The target is a bacterial DUF559 domain-containing protein: MRYGFVATAYTFSTMRPRARDMRGAPTPTEALLWGALRRGQLGVRFLRQVVLGRFIADFYAPSARLAVEVDGPVHAGRRAYDRQRDAALAARGVRTLRIEAWRVERELAAVVAGIRGALGT

The starting binder is an antibody Fv: VH: QVQLVQSGAEVKKPGSSVKVSCKASGGNFKDLDIHWVRQAPGQGLEWMGGIDINGNIADYNQRFKGRVTITADESTSTAYMELSSLRSEDTAVYYCARSEEHDQDDDKFDYWGQGTLVTVSS VL: DIVMTQTPLSLSVTPGQPASISCRSSQSLLIFEDMYLLHWYLQKPGQSPQLLIYFASKRFSGVPDRFSGSGSGTDFTLKISRVEAEDVGVYYCMQSFQTPYTFGQGTKLEIK

Backbone model:
Amino acid sequence: MRYGFVATAYTFSTMRPRARDMRGAPTPTEALLWGALRRGQLGVRFLRQVVLGRFIADFYAPSARLAVEVDGPVHAGRRAYDRQRDAALAARGVRTLRIEAWRVERELAAVVAGIRGALGT
Amino acid sequence: QVQLVQSGAEVKKPGSSVKVSCKASGGNFKDLDIHWVRQAPGQGLEWMGGIDINGNIADYNQRFKGRVTITADESTSTAYMELSSLRSEDTAVYYCARSEEHDQDDDKFDYWGQGTLVTVSS
Amino acid sequence: DIVMTQTPLSLSVTPGQPASISCRSSQSLLIFEDMYLLHWYLQKPGQSPQLLIYFASKRFSGVPDRFSGSGSGTDFTLKISRVEAEDVGVYYCMQSFQTPYTFGQGTKLEIK
Repeated sequence: MRYGFVATAYTFSTMRPRARDMRGAPTPTEALLWGALRRGQLGVRFLRQVVLGRFIADFYAPSARLAVEVDGPVHAGRRAYDRQRDAALAARGVRTLRIEAWRVERELAAVVAGIRGALGT
Repeated sequence: QVQLVQSGAEVKKPGSSVKVSCKASGGNFKDLDIHWVRQAPGQGLEWMGGIDINGNIADYNQRFKGRVTITADESTSTAYMELSSLRSEDTAVYYCARSEEHDQDDDKFDYWGQGTLVTVSS
Repeated sequence: DIVMTQTPLSLSVTPGQPASISCRSSQSLLIFEDMYLLHWYLQKPGQSPQLLIYFASKRFSGVPDRFSGSGSGTDFTLKISRVEAEDVGVYYCMQSFQTPYTFGQGTKLEIK
């Protein structure tokens, strides 16, 4: 939890913040992957914490209609929900690539290569 | 009170370089992306590139093909744009602009600097 | 590169009358269902650009409600319900869907 680094900006935001809901701070693992995705480093624009209907995607490339989800240890108990969510997004033309958090931490280059491969399909 | 203050106007000769500064205040500099947009006299706006301060990662309009370098110094809350191998057609007002890096980094440019006129003449 | 085309390039309006400015992109700017990476700026004479509308339809802080944005896919419109003297300047649309980010040519609004 990165509590102090943005406290002033968030605590002084007007009551007309972004049209989208305020979201919690990214996990350290999400922040690590964002470091590889930001600024079009893979050749397409990624957005993070994107509202897709009633769902929120960790990362999303609009041009590829590709959502990328980082699954932490807590996700082990939610596989049925995740399958239903992924199917609902797929019905709307959005593909989901799920990546376990430990792979981001230990195999970042391979994760990025997999994402780049998904963008090509 | 968000503010971006740029360095002053410059007159340069062809073939030289210029480095324009953009000092940000009224927020957390590390949460910003800083972008550079130029406007030739009587012309429209052209995006040159931007830098993600937190990641220290810059992205450039390939039209400039390595003539532009964008950097930032967190300790002074200042971003820089350096344009090399100046030509007369680089005569323009150079703006810095910011976007916030938080939920759905969308690169809308919510606040702009006052602009820096760079005149390239022989 | 995504080409942004504005029409008209110049607009002369009697104070109190509406104005409408169109912006067309060479490809879809859709994030997802009704959200688009398309923004509108106003550059008043002698000033820096200022943000008016983001995500095609959302007014930035402090922008009067006489400004509204709409559109979908590749066709976007900025409307001013009642033009005032302070609205004079050049209006630009910009896409942030992919780099390089690109602007329309600008629409100069003048009071007639």

The site is rich in arginine. Target R23, R38, R39 and R45 face acidic residues in the heavy chain's loops, while the light chain covers a more hydrophobic patch that includes target L47, L52, Y60 and V94. Residues are numbered sequentially along each chain, and binder positions are labelled heavy or light. All structures and binding effects here are computed predictions, not experimental measurements.

The first mutant, heavy H102G in CDR-H3, is a predicted loss against the start. The histidine only grazes target R48, yet with glycine the complex cannot be modelled reliably. So light a contact explains little, though glycine may make the loop too flexible.

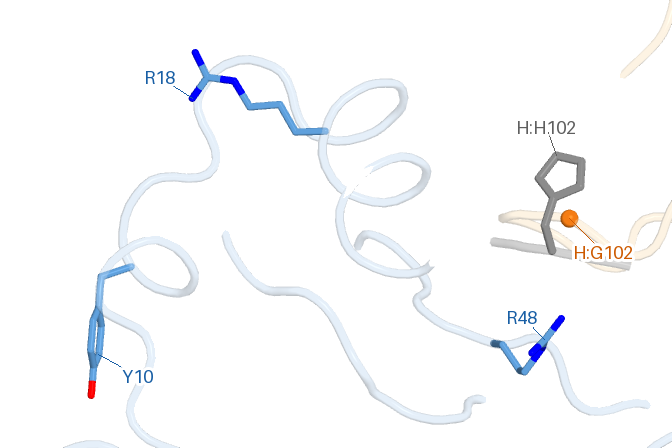
Heavy H102G, with the old side chain in gray, the new residue in orange and target Y10, R18 and R48 in blue. Here and below, any dashes link polar atoms that lie close in one sampled model; some don't hold up in repeat predictions, and the text doesn't count them.

Heavy G55Y, in CDR-H2, is predicted to bind more tightly and becomes the best design so far. Glycine hardly reaches target R38, whereas tyrosine lies against target W34, G35 and R38, probably filling empty space along that helix. CDR-H3 also gains contacts with target R23 and G24, although light K58 comes near the like-charged target R16.

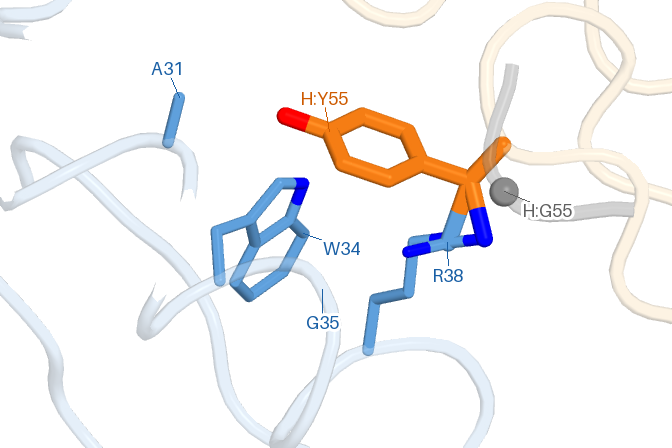
Heavy G55Y beside target A31, W34, G35 and R38.

With heavy Y55 carried forward, heavy D107E is expected to hurt. This CDR-H3 aspartate forms salt bridges with target R39 and R45. Glutamate still touches R45 but makes neither bridge, and heavy D105 loses its backbone hydrogen bond to that arginine. Since the charge is unchanged, side-chain length appears to matter.

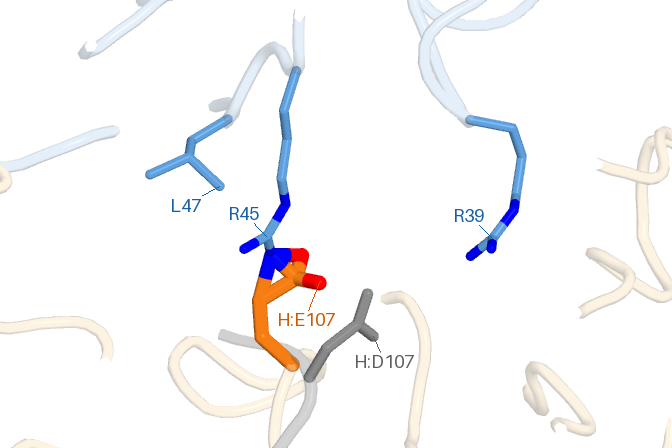
Heavy D107E with target R39, R45 and L47.

Heavy Y55N brings a large predicted loss. The ring that rests on target W34, G35 and R38 is gone, and no dependable binding arrangement emerges. A small polar amide is probably a poor substitute for a broad aromatic surface.

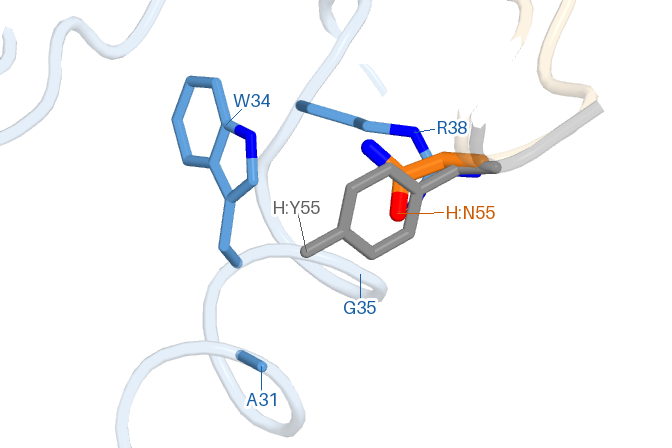
Heavy Y55N, laid onto the earlier design's pose, near target A31, W34, G35 and R38.

Heavy Y55D is strongly disfavored by the calculation, which again cannot place the binder with confidence. An acid might seem a natural partner for target R38, but charge apparently cannot replace the tyrosine's contact with the helix.

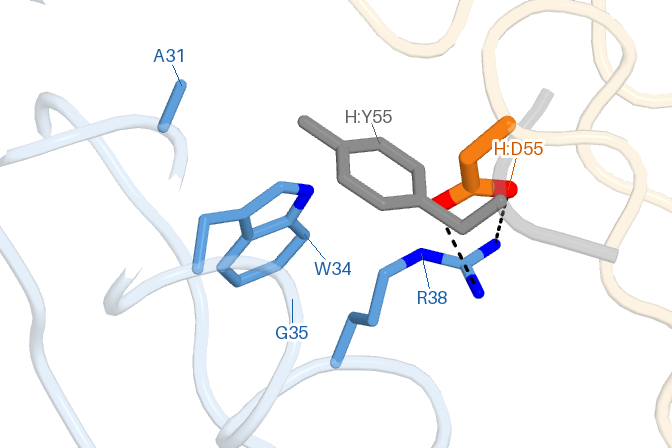
Heavy Y55D with target A31, W34, G35 and R38.

Light F32G, in CDR-L1, is predicted to bind far more weakly. The phenylalanine nestles among target L52, G53, L89, R92 and V94, and without it the modelled complex becomes uncertain. The ring likely anchors the light chain in this mostly hydrophobic patch.

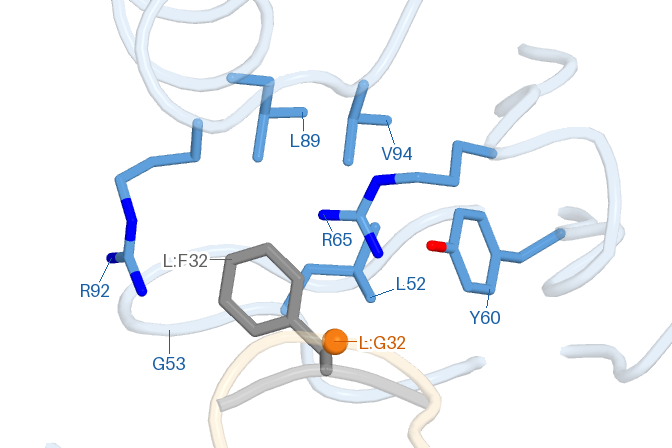
Light F32G, laid onto the earlier design's pose, among target L52, G53, L89, R92 and V94.

Heavy D105W, in CDR-H3, underperforms in silico. A backbone hydrogen bond to target R45 gives way to contacts with target L47 and V50. The added hydrophobic surface seems not to repay the loss of that bond and of a negative charge near the arginines.

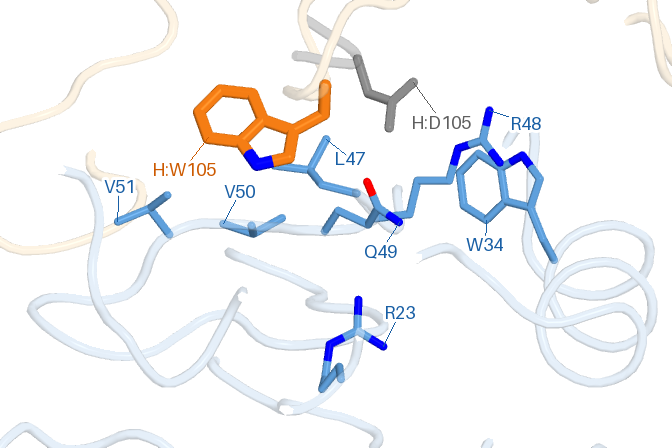
Heavy D105W near target L47, R48, Q49 and V50.

Heavy D107Q is a predicted loss. Glutamine stays against target R45 but lacks the aspartate's salt bridges to target R39 and R45, and a new contact between light M35 and target F12 does not compensate. Together with the glutamate mutant, this suggests that the position needs both a negative charge and a short side chain.

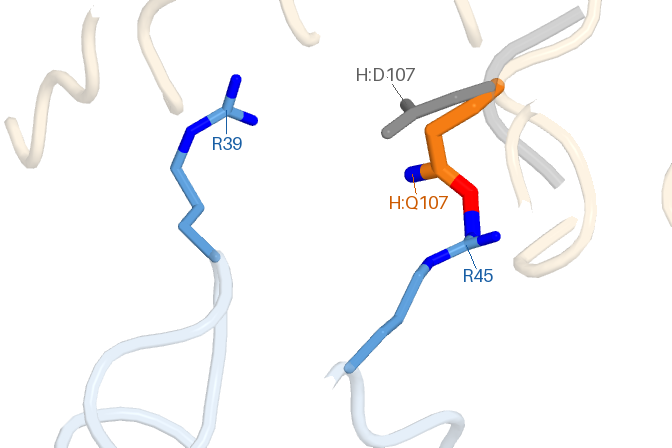
Heavy D107Q beside target R39 and R45.

Heavy E101N, in CDR-H3, is favored by the calculation and joins heavy Y55 in the best design so far. The glutamate, which in the Y55 background forms a salt bridge with target R48, yields to an asparagine with a backbone hydrogen bond to the same residue. Light F32 also gains a backbone hydrogen bond to target R65. The shorter, neutral residue may let the loops settle better.

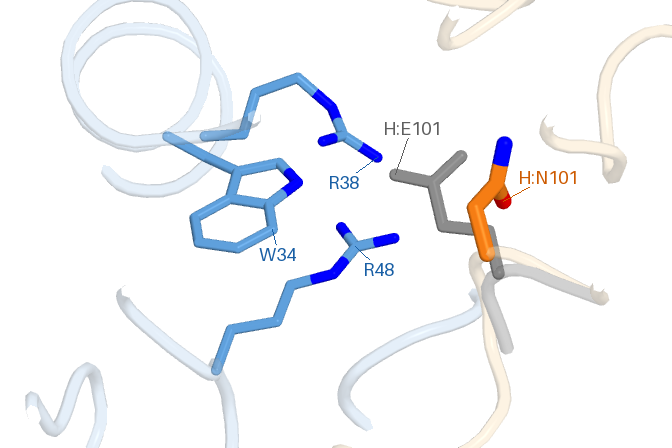
Heavy E101N with target W34, R38 and R48.

Against this design, heavy Y55F is expected to hurt. Phenylalanine keeps the contacts with target W34, G35 and R38, but loses the tyrosine's contact with target A31, including a hydrogen bond to its backbone. The two side chains differ only by a hydroxyl, so that bond probably contributes.

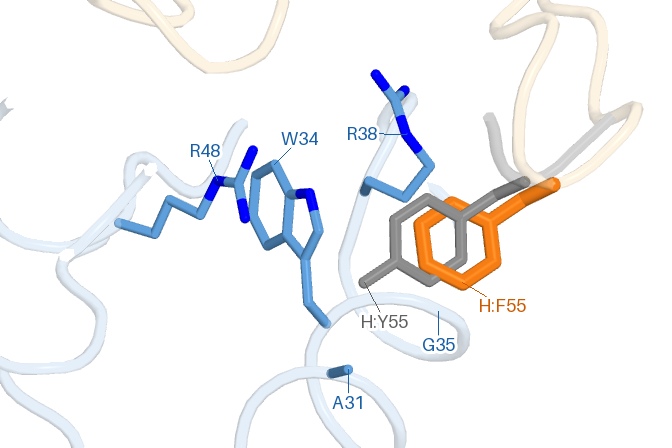
Heavy Y55F beside target A31, W34, G35 and R38.

Heavy H102G, now alongside heavy Y55 and N101, leaves predicted binding about the same and is not kept. The histidine's backbone hydrogen bond to target R23 and contact with target G24 give way to a faint touch on target R48, and light F32 loses its bond to target R65. New contacts may offset this: heavy D103 meets target Q49, heavy Q104 bonds backbone to backbone with target R48, and light K58 reaches target S13. The same change can thus fare differently in different backgrounds.

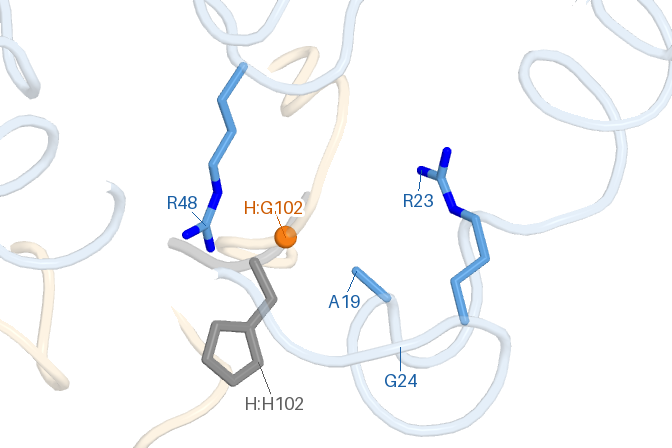
Heavy H102G with target A19, R23, G24 and R48.

Heavy D52K, in CDR-H2, underperforms by a wide margin in silico. The aspartate sits against target R38 and R39 and forms a salt bridge with R38, while the lysine mutant yields no trustworthy model of the complex. Repulsion from the two arginines is a likely cause.

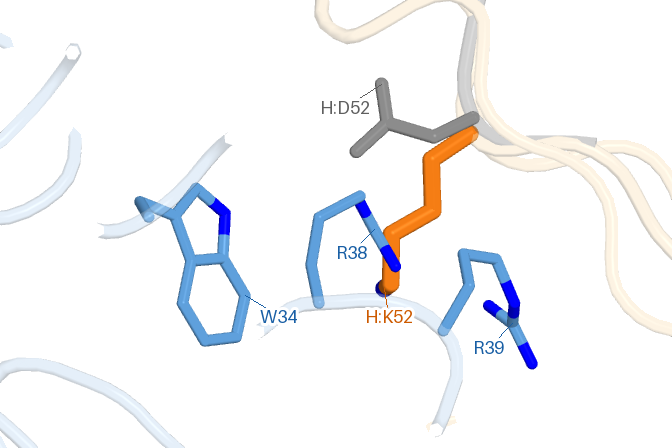
Heavy D52K, laid onto the earlier design's pose, near target W34, R38 and R39.

Light Y101L, in CDR-L3, is a predicted gain and is added to the best design so far. The tyrosine hydrogen-bonds to target R39, whereas leucine has no lasting contact with the target. Elsewhere, salt bridges appear from heavy D105 to target R45 and from heavy D106 to target R38 and R45. The benefit seems indirect, perhaps because a smaller side chain lets CDR-H3 turn its acids toward the arginines.

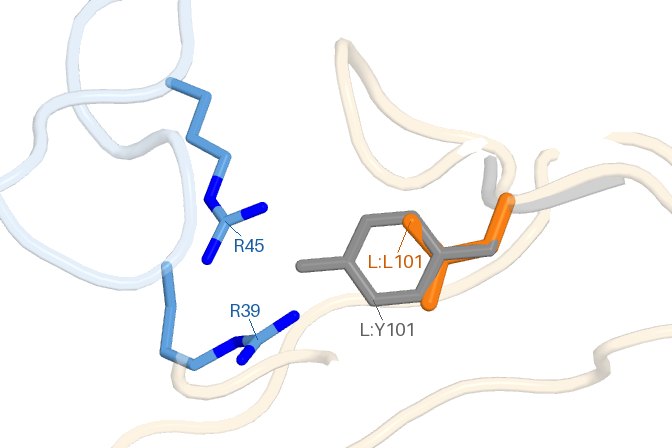
Light Y101L with target R39 and R45.

Heavy Q104D, in CDR-H3, is predicted to bind more weakly. A hydrogen bond to target R23 becomes a salt bridge, and heavy D105 gains contacts with target W34, R38 and R45. However, heavy D106 loses its bridges to target R38 and R45, and heavy H102 loses its backbone bond to target R23. The rearrangement appears to cost more than it returns.

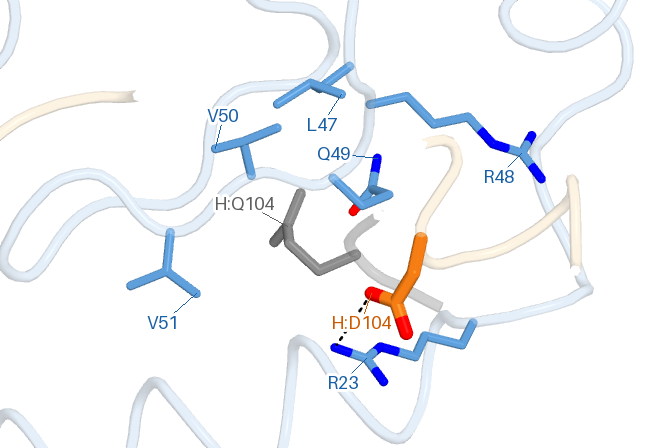
Heavy Q104D near target R23, R48, Q49 and V50.

Heavy D106L, in the same loop, is expected to hurt badly. Leucine contacts target L47 in place of the aspartate's salt bridges to target R38 and R45. Heavy D105 also loses its bridge to target R45, although heavy Y55 regains contact with target R38. The aspartate probably holds a wider charged network together.

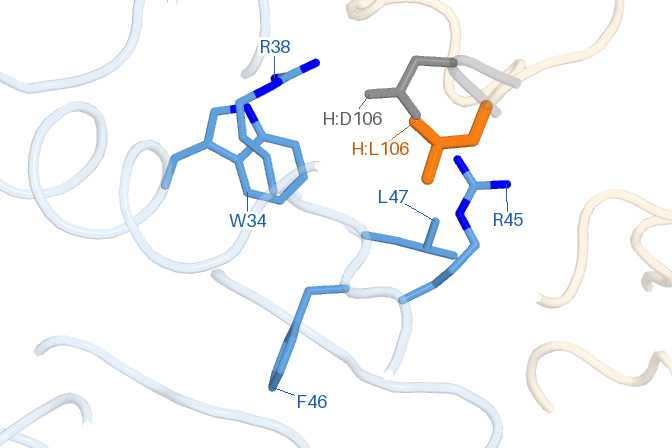
Heavy D106L with target R38, R45 and L47.

Heavy D52S is roughly neutral in the calculation and is not adopted. Serine replaces the salt bridge to target R38 with a hydrogen bond and still touches target R39. The binder shifts, and heavy D103 gains a salt bridge to target R38 and a backbone bond to target W34, while heavy N101, H102 and D105 lose bonds to target R48, R23 and R45, respectively. Unlike lysine, a small neutral residue seems tolerable here, perhaps because another acid takes over.

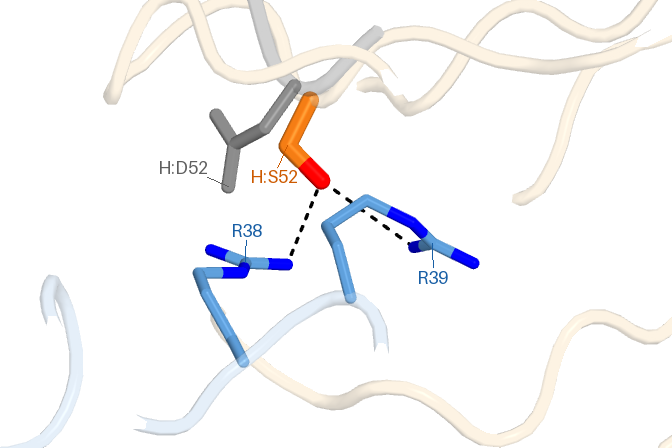
Heavy D52S beside target R38 and R39.

The best design overall carries heavy G55Y, heavy E101N and light Y101L. Its interface is modelled with confidence, and it is predicted to bind far more tightly than the start.

Its sequence is: VH: QVQLVQSGAEVKKPGSSVKVSCKASGGNFKDLDIHWVRQAPGQGLEWMGGIDINYNIADYNQRFKGRVTITADESTSTAYMELSSLRSEDTAVYYCARSENHDQDDDKFDYWGQGTLVTVSS VL: DIVMTQTPLSLSVTPGQPASISCRSSQSLLIFEDMYLLHWYLQKPGQSPQLLIYFASKRFSGVPDRFSGSGSGTDFTLKISRVEAEDVGVYYCMQSFQTPLTFGQGTKLEIK

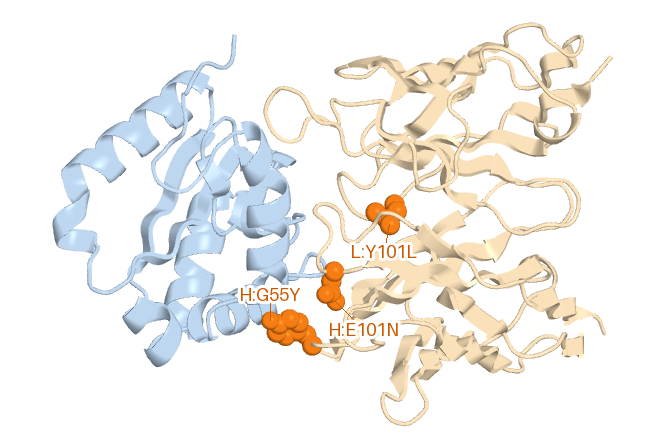
The whole final complex, with the target in pale blue, the binder in pale orange and the side chains that differ from the start as orange spheres.

For this target, the predictions favor aromatic anchors combined with well-placed acids. Heavy 55 is best as tyrosine, with its ring on target W34 and G35 and a hydrogen bond to the backbone of target A31. Light 32 favors phenylalanine against target L52, L89 and V94. Aspartates at heavy 105, 106 and 107 engage the cluster of target R38, R39 and R45, apparently helped by leucine in place of tyrosine at light 101. Heavy 52 accepts aspartate or serine, and heavy 101 prefers asparagine to glutamate.

The predictions argue against shrinking either anchor, putting a positive charge at heavy 52, lengthening heavy 107, or making heavy 105 or 106 hydrophobic. Extra negative charge is not automatically useful, as heavy Q104D shows, so judge each new salt bridge by what happens to the rest of the loop.